# Antibody mutations against a bacterial anti-sigma factor antagonist

The antibody Fv covers a largely helical, acid-rich surface near the C-terminus of its target, a bacterial anti-sigma factor antagonist, along with the edge of neighboring strands. All structures and binding outcomes here are computed, not measured.

Target: MSLKVNVEEKSGDVFVFTMAGSIDSDTYKILDDKVMPILDAGAKVAIFDMGGVEYISSMGLNTIFKVQRSLDKTNGTFMMTNIQPQVKKVFDIVKALPSMKVFETIEEVDAYLYKIQQDELEKGNRPL

Starting antibody: VH: QVQLVESGGGLVKPGGSLRLSCVSSGFKFEDFHMSWVRQAPGGGLEWVANINDDGSKIYYVDSVKGRFTSSRDNTKNSLFLQLNSLRAEDTGIYYCTRIGLLKSNWGQGTLVTVSS VL: DVVLTQSPLSLPVILGQPASISCRSSQSLVFKKGNIFLNWFQQRPGQSPRRLIYKASTRASGVPERFSGSGSGTDFTLEISRVEAEDVGIYYCMQDLQYPWTFGQGTKVEIK

The two are predicted to dock like this:
Amino acid sequence: MSLKVNVEEKSGDVFVFTMAGSIDSDTYKILDDKVMPILDAGAKVAIFDMGGVEYISSMGLNTIFKVQRSLDKTNGTFMMTNIQPQVKKVFDIVKALPSMKVFETIEEVDAYLYKIQQDELEKGNRPL
Amino acid sequence: QVQLVESGGGLVKPGGSLRLSCVSSGFKFEDFHMSWVRQAPGGGLEWVANINDDGSKIYYVDSVKGRFTSSRDNTKNSLFLQLNSLRAEDTGIYYCTRIGLLKSNWGQGTLVTVSS
Amino acid sequence: DVVLTQSPLSLPVILGQPASISCRSSQSLVFKKGNIFLNWFQQRPGQSPRRLIYKASTRASGVPERFSGSGSGTDFTLEISRVEAEDVGIYYCMQDLQYPWTFGQGTKVEIK
Repeated sequence: MSLKVNVEEKSGDVFVFTMAGSIDSDTYKILDDKVMPILDAGAKVAIFDMGGVEYISSMGLNTIFKVQRSLDKTNGTFMMTNIQPQVKKVFDIVKALPSMKVFETIEEVDAYLYKIQQDELEKGNRPL
Repeated sequence: QVQLVESGGGLVKPGGSLRLSCVSSGFKFEDFHMSWVRQAPGGGLEWVANINDDGSKIYYVDSVKGRFTSSRDNTKNSLFLQLNSLRAEDTGIYYCTRIGLLKSNWGQGTLVTVSS
Repeated sequence: DVVLTQSPLSLPVILGQPASISCRSSQSLVFKKGNIFLNWFQQRPGQSPRRLIYKASTRASGVPERFSGSGSGTDFTLEISRVEAEDVGIYYCMQDLQYPWTFGQGTKVEIK
């Protein structure tokens, strides 16, 4: 029916987008209008909490891929978590998941972000 | 819900040994770096050790190097700290912590008392 | 080693009034642009420490808005805008930029 997108800034240009509803031809612009200005302003990490997303269409997928491409261009990181099984099947059908960072929980995202940070410290010649 | 439960503390004489354990639940333990932090009587906090997710990298504060050894068993969701050659200044509450960028989780701690 | 020096070490406060705690680092805690490795922890009586602030100014999940962190480089401040009874305890700054990770000495906050 509709889509609600809530955004929360966490840390160091890290943004969590929590969604509820459907991402389809009627609603994809709601997602685009919330996300793209933040990415254009230089956000480095975008996390989509998909726990409330019950349906995604081809237009919804295109929006997700647009977000991923935008972050790839800026060497940012795009992640998704909590994808419902029926939505996950859509990603599986188009074979998108191997190229995406998908996690079961926010805790797994947190662990991964910490590891990225540690890798950056090592590249910056800091002994750990 | 995330839980970290430390055990193995107790009263020991200087020069003695203890083995601390931390059993975790409510998260995928193998994904996380872990830490030991101790608190002296009077409140001071001191970082003791970090161990990465697969146990291949372990870092210690200088005052415990060669005496303390941390390890983990990811199949048992367990973190360990072997305390050897204990000294009075090692007395304190030892906390197991789960390391994350956004969140930090601590157990309730286990008391180690080193006294003659 | 990075030394963190807190001031004051004892802070008597009045309920409903603001409180402020300072932390000075012996070295810059900045790694690359905008990445500041300073944390604030709270320990209530009889409880384990919990993180209030990370990256100098970002509140951890579930931390009331009355807590705020500021500063950069080597000088940092934790502020409580209106002290409540539950805010009694010891507050620590902590750096995780380089090993050994280090804590400040702690600031004991008590109601007058």

Numbering is sequential along each chain. H: and L: mark the antibody's heavy and light chains; unprefixed residues are the target's. Each design is compared with the parent sequence, the best so far.

## Design 1: glutamine in place of H:His33, tryptophan in place of H:Asn50, tyrosine in place of H:Gly100, methionine in place of H:Leu101

Problem. H:His33 contacts Tyr114 and Lys115. H:Leu101 meets Leu113 and Tyr114, its backbone hydrogen-bonding to Asp110. H:Asn50 and H:Gly100 graze Tyr114, the glycine also Asp110. Which direction does predicted binding move?

Solution. Sharply downward. No reliable pose emerges; two new rings may crowd Tyr114.

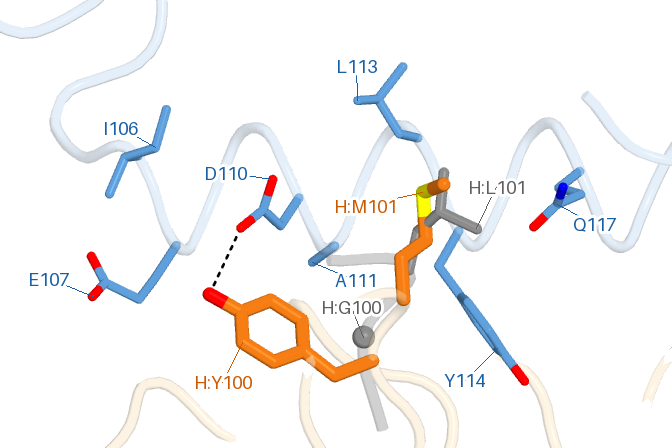
H:Met101 and H:Tyr100 near Asp110 and Tyr114, with old side chains gray, new ones orange and target residues blue. Each close-up shows one of several predicted models, with close polar atoms joined by dashes; only those that persist from model to model count as bonds in the text.

## Design 2: isoleucine in place of H:Phe32, threonine in place of H:Arg98

Problem. H:Phe32 lies against Glu107 and Ala111, while H:Arg98 brushes Glu107. Is predicted binding preserved?

Solution. No, it's reduced. H:Ile32 trades Ala111 for Glu108, H:Thr98 makes no lasting contact, and neighbors loosen around Lys115. Losing a positive charge beside acidic residues may contribute.

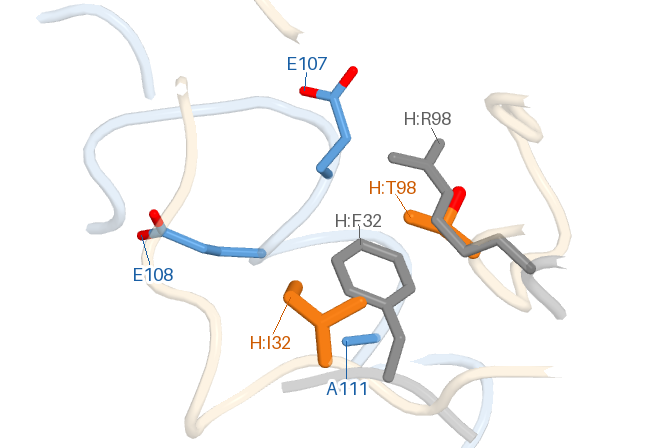
H:Ile32 and H:Thr98 with Glu107, Glu108 and Ala111.

## Design 3: asparagine in place of L:Tyr54, serine in place of L:Lys55, aspartate in place of L:Leu97, phenylalanine in place of L:Tyr99

Problem. L:Tyr54 touches Ser11, L:Lys55 hydrogen-bonds to Gln117, L:Leu97 skims Leu121 and Arg126, and L:Tyr99 meets Leu128. If the parent sequence acquired these mutations, where would binding move?

Solution. Far downward, most likely. The model cannot place the antibody confidently, perhaps because several light-chain supports change together.

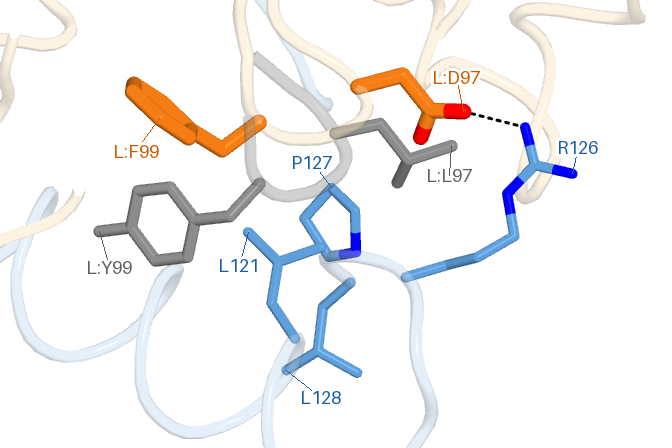
L:Asp97 and L:Phe99 with Leu121, Arg126 and Leu128.

## Design 4: glutamate in place of H:Lys28, isoleucine in place of L:Thr58

Problem. H:Lys28 only grazes Glu108, and L:Thr58 Ser11. Which way does predicted binding go?

Solution. Nowhere; it stays about flat, and the parent sequence stands. L:Ile58 reaches Lys10, while H:Glu28 remains peripheral, probably limiting the cost of its reversed charge.

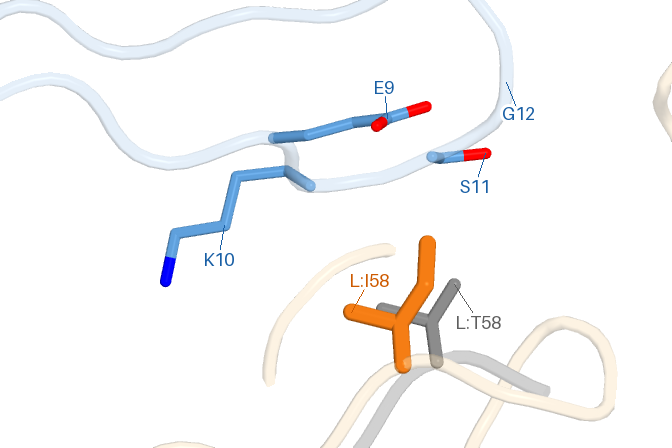
L:Ile58 beside Lys10 and Ser11.

## Design 5: tyrosine in place of H:His33, methionine in place of H:Leu102

Problem. H:His33 contacts Tyr114 and Lys115; H:Leu102 rests against Asp110 and bonds to it through the backbone. Is predicted binding preserved?

Solution. Preserved and improved, so this becomes the parent sequence. H:Tyr33 adds Gln118, H:Met102 adds Lys10 and Ile106, and H:Leu101 gains a backbone-to-backbone bond with Asp110. Longer side chains plausibly fill spare room, though neither is tested alone.

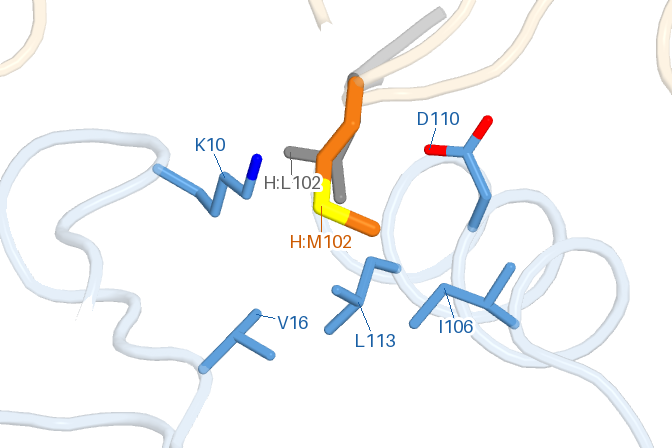
H:Met102 among Lys10, Ile106 and Asp110.

## Design 6: lysine in place of H:Met102, leucine in place of L:Tyr99

Problem. H:Met102 contacts Lys10, Ile106 and Asp110; L:Tyr99 now just brushes Gln118. With these mutations, where would binding move?

Solution. Steeply downward, most likely, with no dependable pose. A charge beside nonpolar Ile106 and positive Lys10 may be unwelcome.

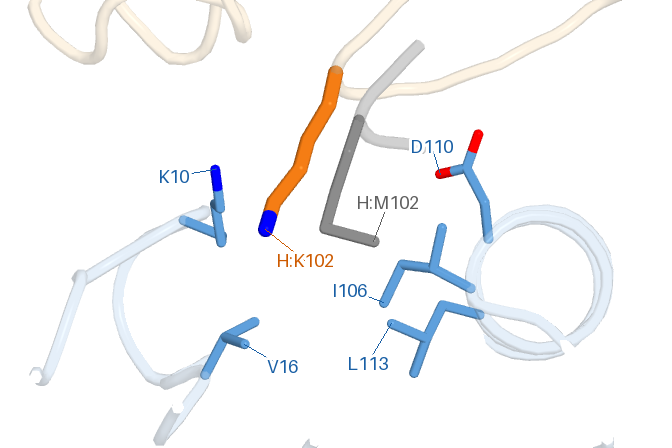
H:Lys102, laid onto the earlier pose, near Lys10, Ile106 and Asp110.

## Design 7: leucine in place of H:Asp31, phenylalanine in place of H:Leu101

Problem. H:Asp31 sits near like-charged Glu108. H:Leu101 touches Leu113, Tyr114 and Gln117, with backbone bonds to Asp110. Which direction does predicted binding move?

Solution. Upward, and both mutations carry forward. H:Leu31 settles against Glu108, H:Phe101 additionally reaches Val14, and salt bridges join H:Lys28 to Glu108 and H:Arg98 to Glu107. Less repulsion and fuller nonpolar packing could both help.

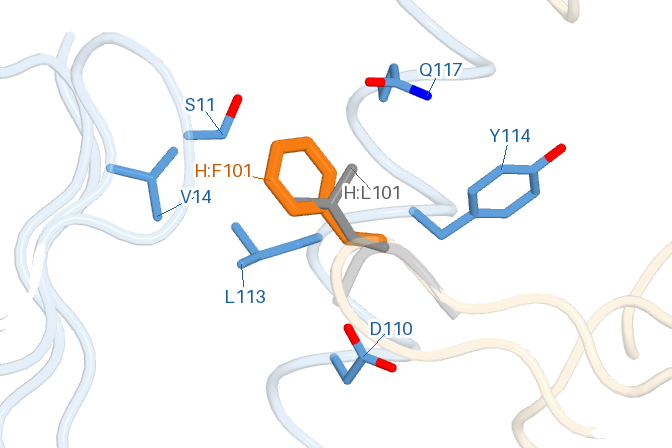
H:Phe101 among Val14, Leu113, Tyr114 and Gln117.

## Design 8: asparagine in place of H:Ile99, glutamate in place of H:Lys103, glutamine in place of H:Ser104, asparagine in place of L:Lys33

Problem. H:Ile99 contacts Tyr114. H:Lys103 forms a salt bridge with Glu107 and a backbone bond to Asp110. H:Ser104 and L:Lys33 have no stable contacts. Is predicted binding preserved?

Solution. Preserved and improved; all four join the parent sequence. H:Asn99 keeps Tyr114, H:Glu103 keeps the backbone bond, and L:Asn33 grazes Glu120. Salt bridges from H:Lys103 and L:Lys32 disappear, so the contacts leave this gain unexplained.

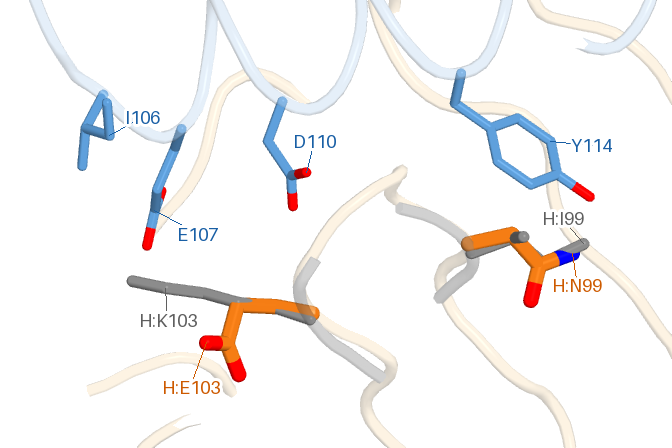
H:Glu103 and H:Asn99 with Glu107, Asp110 and Tyr114.

## Design 9: asparagine in place of H:Phe32, threonine in place of H:Tyr33, lysine in place of H:Met102, threonine in place of L:Leu97

Problem. H:Phe32 covers Glu107 and Ala111; H:Tyr33 covers Tyr114, Lys115 and Gln118; H:Met102 touches Lys10, Ile106 and Asp110. The L:Leu97 backbone bonds to Asn125. Where would these mutations send binding?

Solution. Far downward, most likely. The pose shifts: H:Asn32 only skims Ala111, H:Thr33 retains just Tyr114, and H:Lys102 and L:Thr97 hold only backbone bonds. New polar contacts elsewhere apparently cannot replace the lost packing.

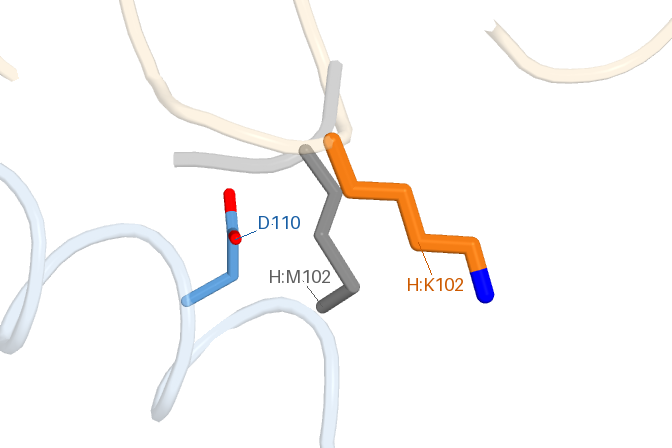
H:Lys102 near Asp110, with the old binder laid onto the new pose.

## Design 10: tryptophan in place of H:Gly100, threonine in place of L:Phe37

Problem. H:Gly100 lightly touches Asp110 and Tyr114; L:Phe37 lies against Gln117 and Leu121. Which way does predicted binding move?

Solution. Sharply downward, without a trustworthy pose. Tryptophan may not fit, and threonine probably covers Leu121 poorly.

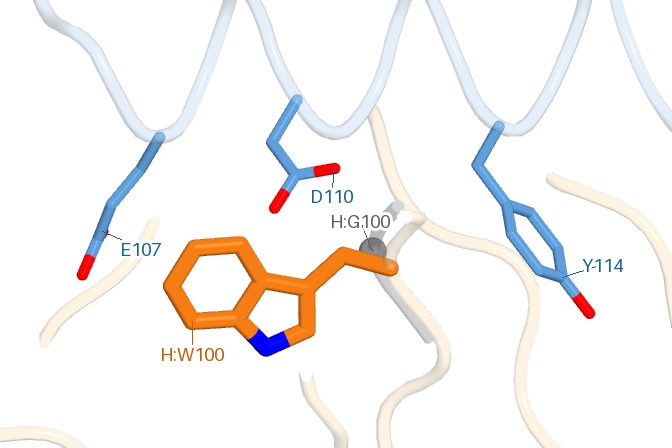
H:Trp100 with Glu107, Asp110 and Tyr114.

## Design 11: arginine in place of H:Phe32, tyrosine in place of H:Gly100

Problem. H:Phe32 meets Glu107 and Ala111, and H:Gly100 brushes Asp110 and Tyr114. Is predicted binding preserved?

Solution. No, it's greatly reduced. H:Arg32 forms salt bridges with Glu107 and Asp110, and H:Tyr100 presses against Asp110. However, H:Phe101 and H:Glu103 each lose a backbone bond to Asp110 and H:Met102 leaves Ile106, suggesting a displaced loop.

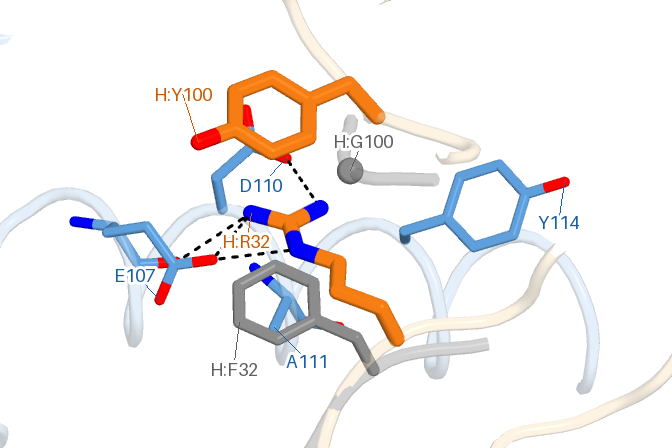
H:Arg32 and H:Tyr100 with Glu107, Asp110 and Ala111.

## Design 12: isoleucine in place of H:Phe27, asparagine in place of H:Tyr33

Problem. H:Phe27 grazes Glu107; H:Tyr33 spans Tyr114, Lys115 and Gln118. If the parent sequence acquired this pair, where would binding move?

Solution. Probably nowhere, and the pair is not kept. H:Ile27 stays marginal, H:Asn33 retains only Tyr114, and H:Arg98 switches from Glu107 to Asp110. The tyrosine's wider reach appears dispensable here.

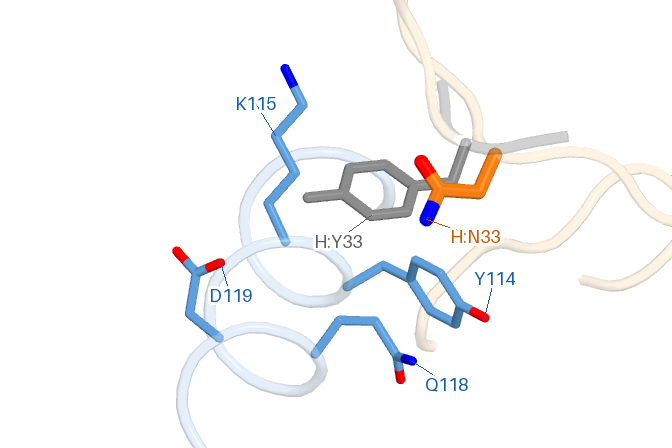
H:Asn33 with Tyr114, Lys115 and Gln118.

## Design 13: phenylalanine in place of H:Lys28, asparagine in place of H:Tyr33, arginine in place of H:Gly100, isoleucine in place of L:Phe37

Problem. H:Lys28 now forms salt bridges with Glu104 and Glu108. H:Tyr33 spans Tyr114, Lys115 and Gln118, H:Gly100 skims Asp110 and Tyr114, and L:Phe37 covers Gln117 and Leu121. Which direction does predicted binding move?

Solution. Far downward, with no credible pose. Since design 12 tolerates H:Asn33, suspicion falls on the other mutations, including another bulky replacement for glycine.

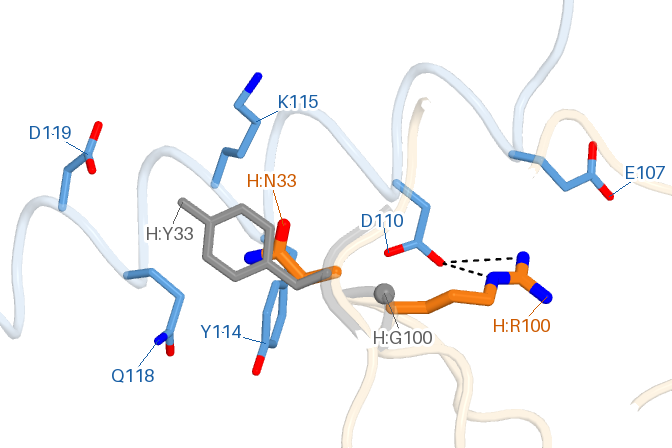
H:Asn33 and H:Arg100 with Asp110, Tyr114 and Lys115.

## Design 14: glutamate in place of both H:Gly100 and H:Phe101

Problem. H:Gly100 borders Asp110 and Tyr114; H:Phe101 contacts Ser11, Val14, Leu113, Tyr114 and Gln117. Is predicted binding preserved?

Solution. No, it falls steeply. H:Glu100 sits against like-charged Asp110. H:Glu101 hydrogen-bonds to Gln117 but loses Ser11 and Val14, and H:Met102 leaves Ile106. Repulsion and poorer packing are likely causes.

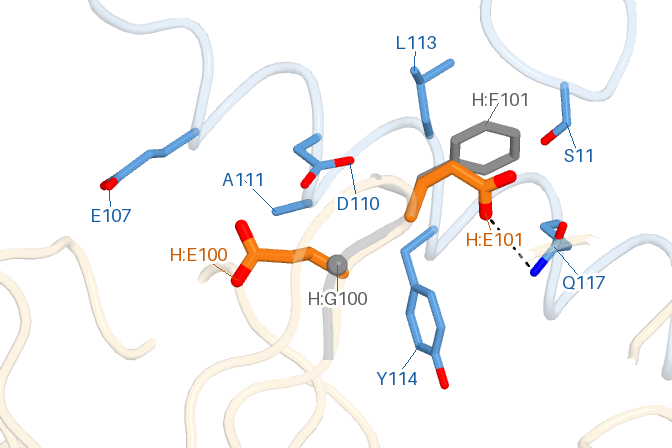
H:Glu100 and H:Glu101 with Asp110, Leu113 and Gln117.

## What the target wants

Design 8, carrying the mutations from designs 5 and 7, is best overall, with a confidently modelled interface and far better predicted binding than the start.

Final antibody: VH: QVQLVESGGGLVKPGGSLRLSCVSSGFKFELFYMSWVRQAPGGGLEWVANINDDGSKIYYVDSVKGRFTSSRDNTKNSLFLQLNSLRAEDTGIYYCTRNGFMEQNWGQGTLVTVSS VL: DVVLTQSPLSLPVILGQPASISCRSSQSLVFKNGNIFLNWFQQRPGQSPRRLIYKASTRASGVPERFSGSGSGTDFTLEISRVEAEDVGIYYCMQDLQYPWTFGQGTKVEIK

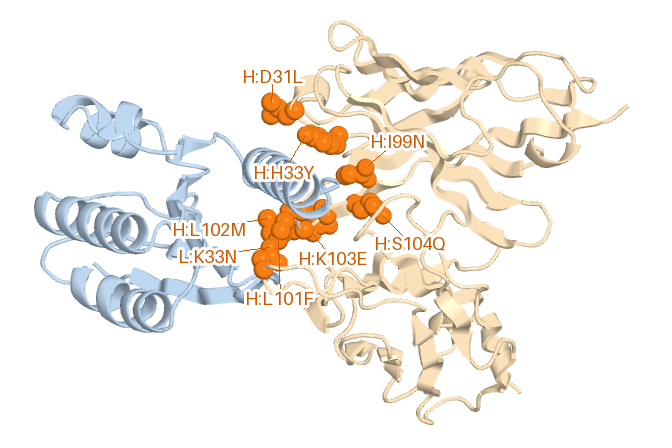
The final complex, target pale blue and antibody pale orange, with mutated side chains as orange spheres.

The predictions favor a heavy-chain CDR3 loop whose backbone grips Asp110, with H:Phe101 against Val14, Leu113 and Tyr114, and H:Met102 against Ile106. They favor keeping H:Gly100: every replacement, always made alongside other mutations, scores far worse.

Around this core, they favor aromatic rings at H:Phe32 and L:Phe37, uncharged H:Leu31 beside Glu108, and H:Arg98 facing Glu107, while H:Tyr33 allows some substitution. They disfavor bulk in place of the glycine, charge in place of H:Phe101 or H:Met102, and extra salt bridges gained at the expense of the loop's fit.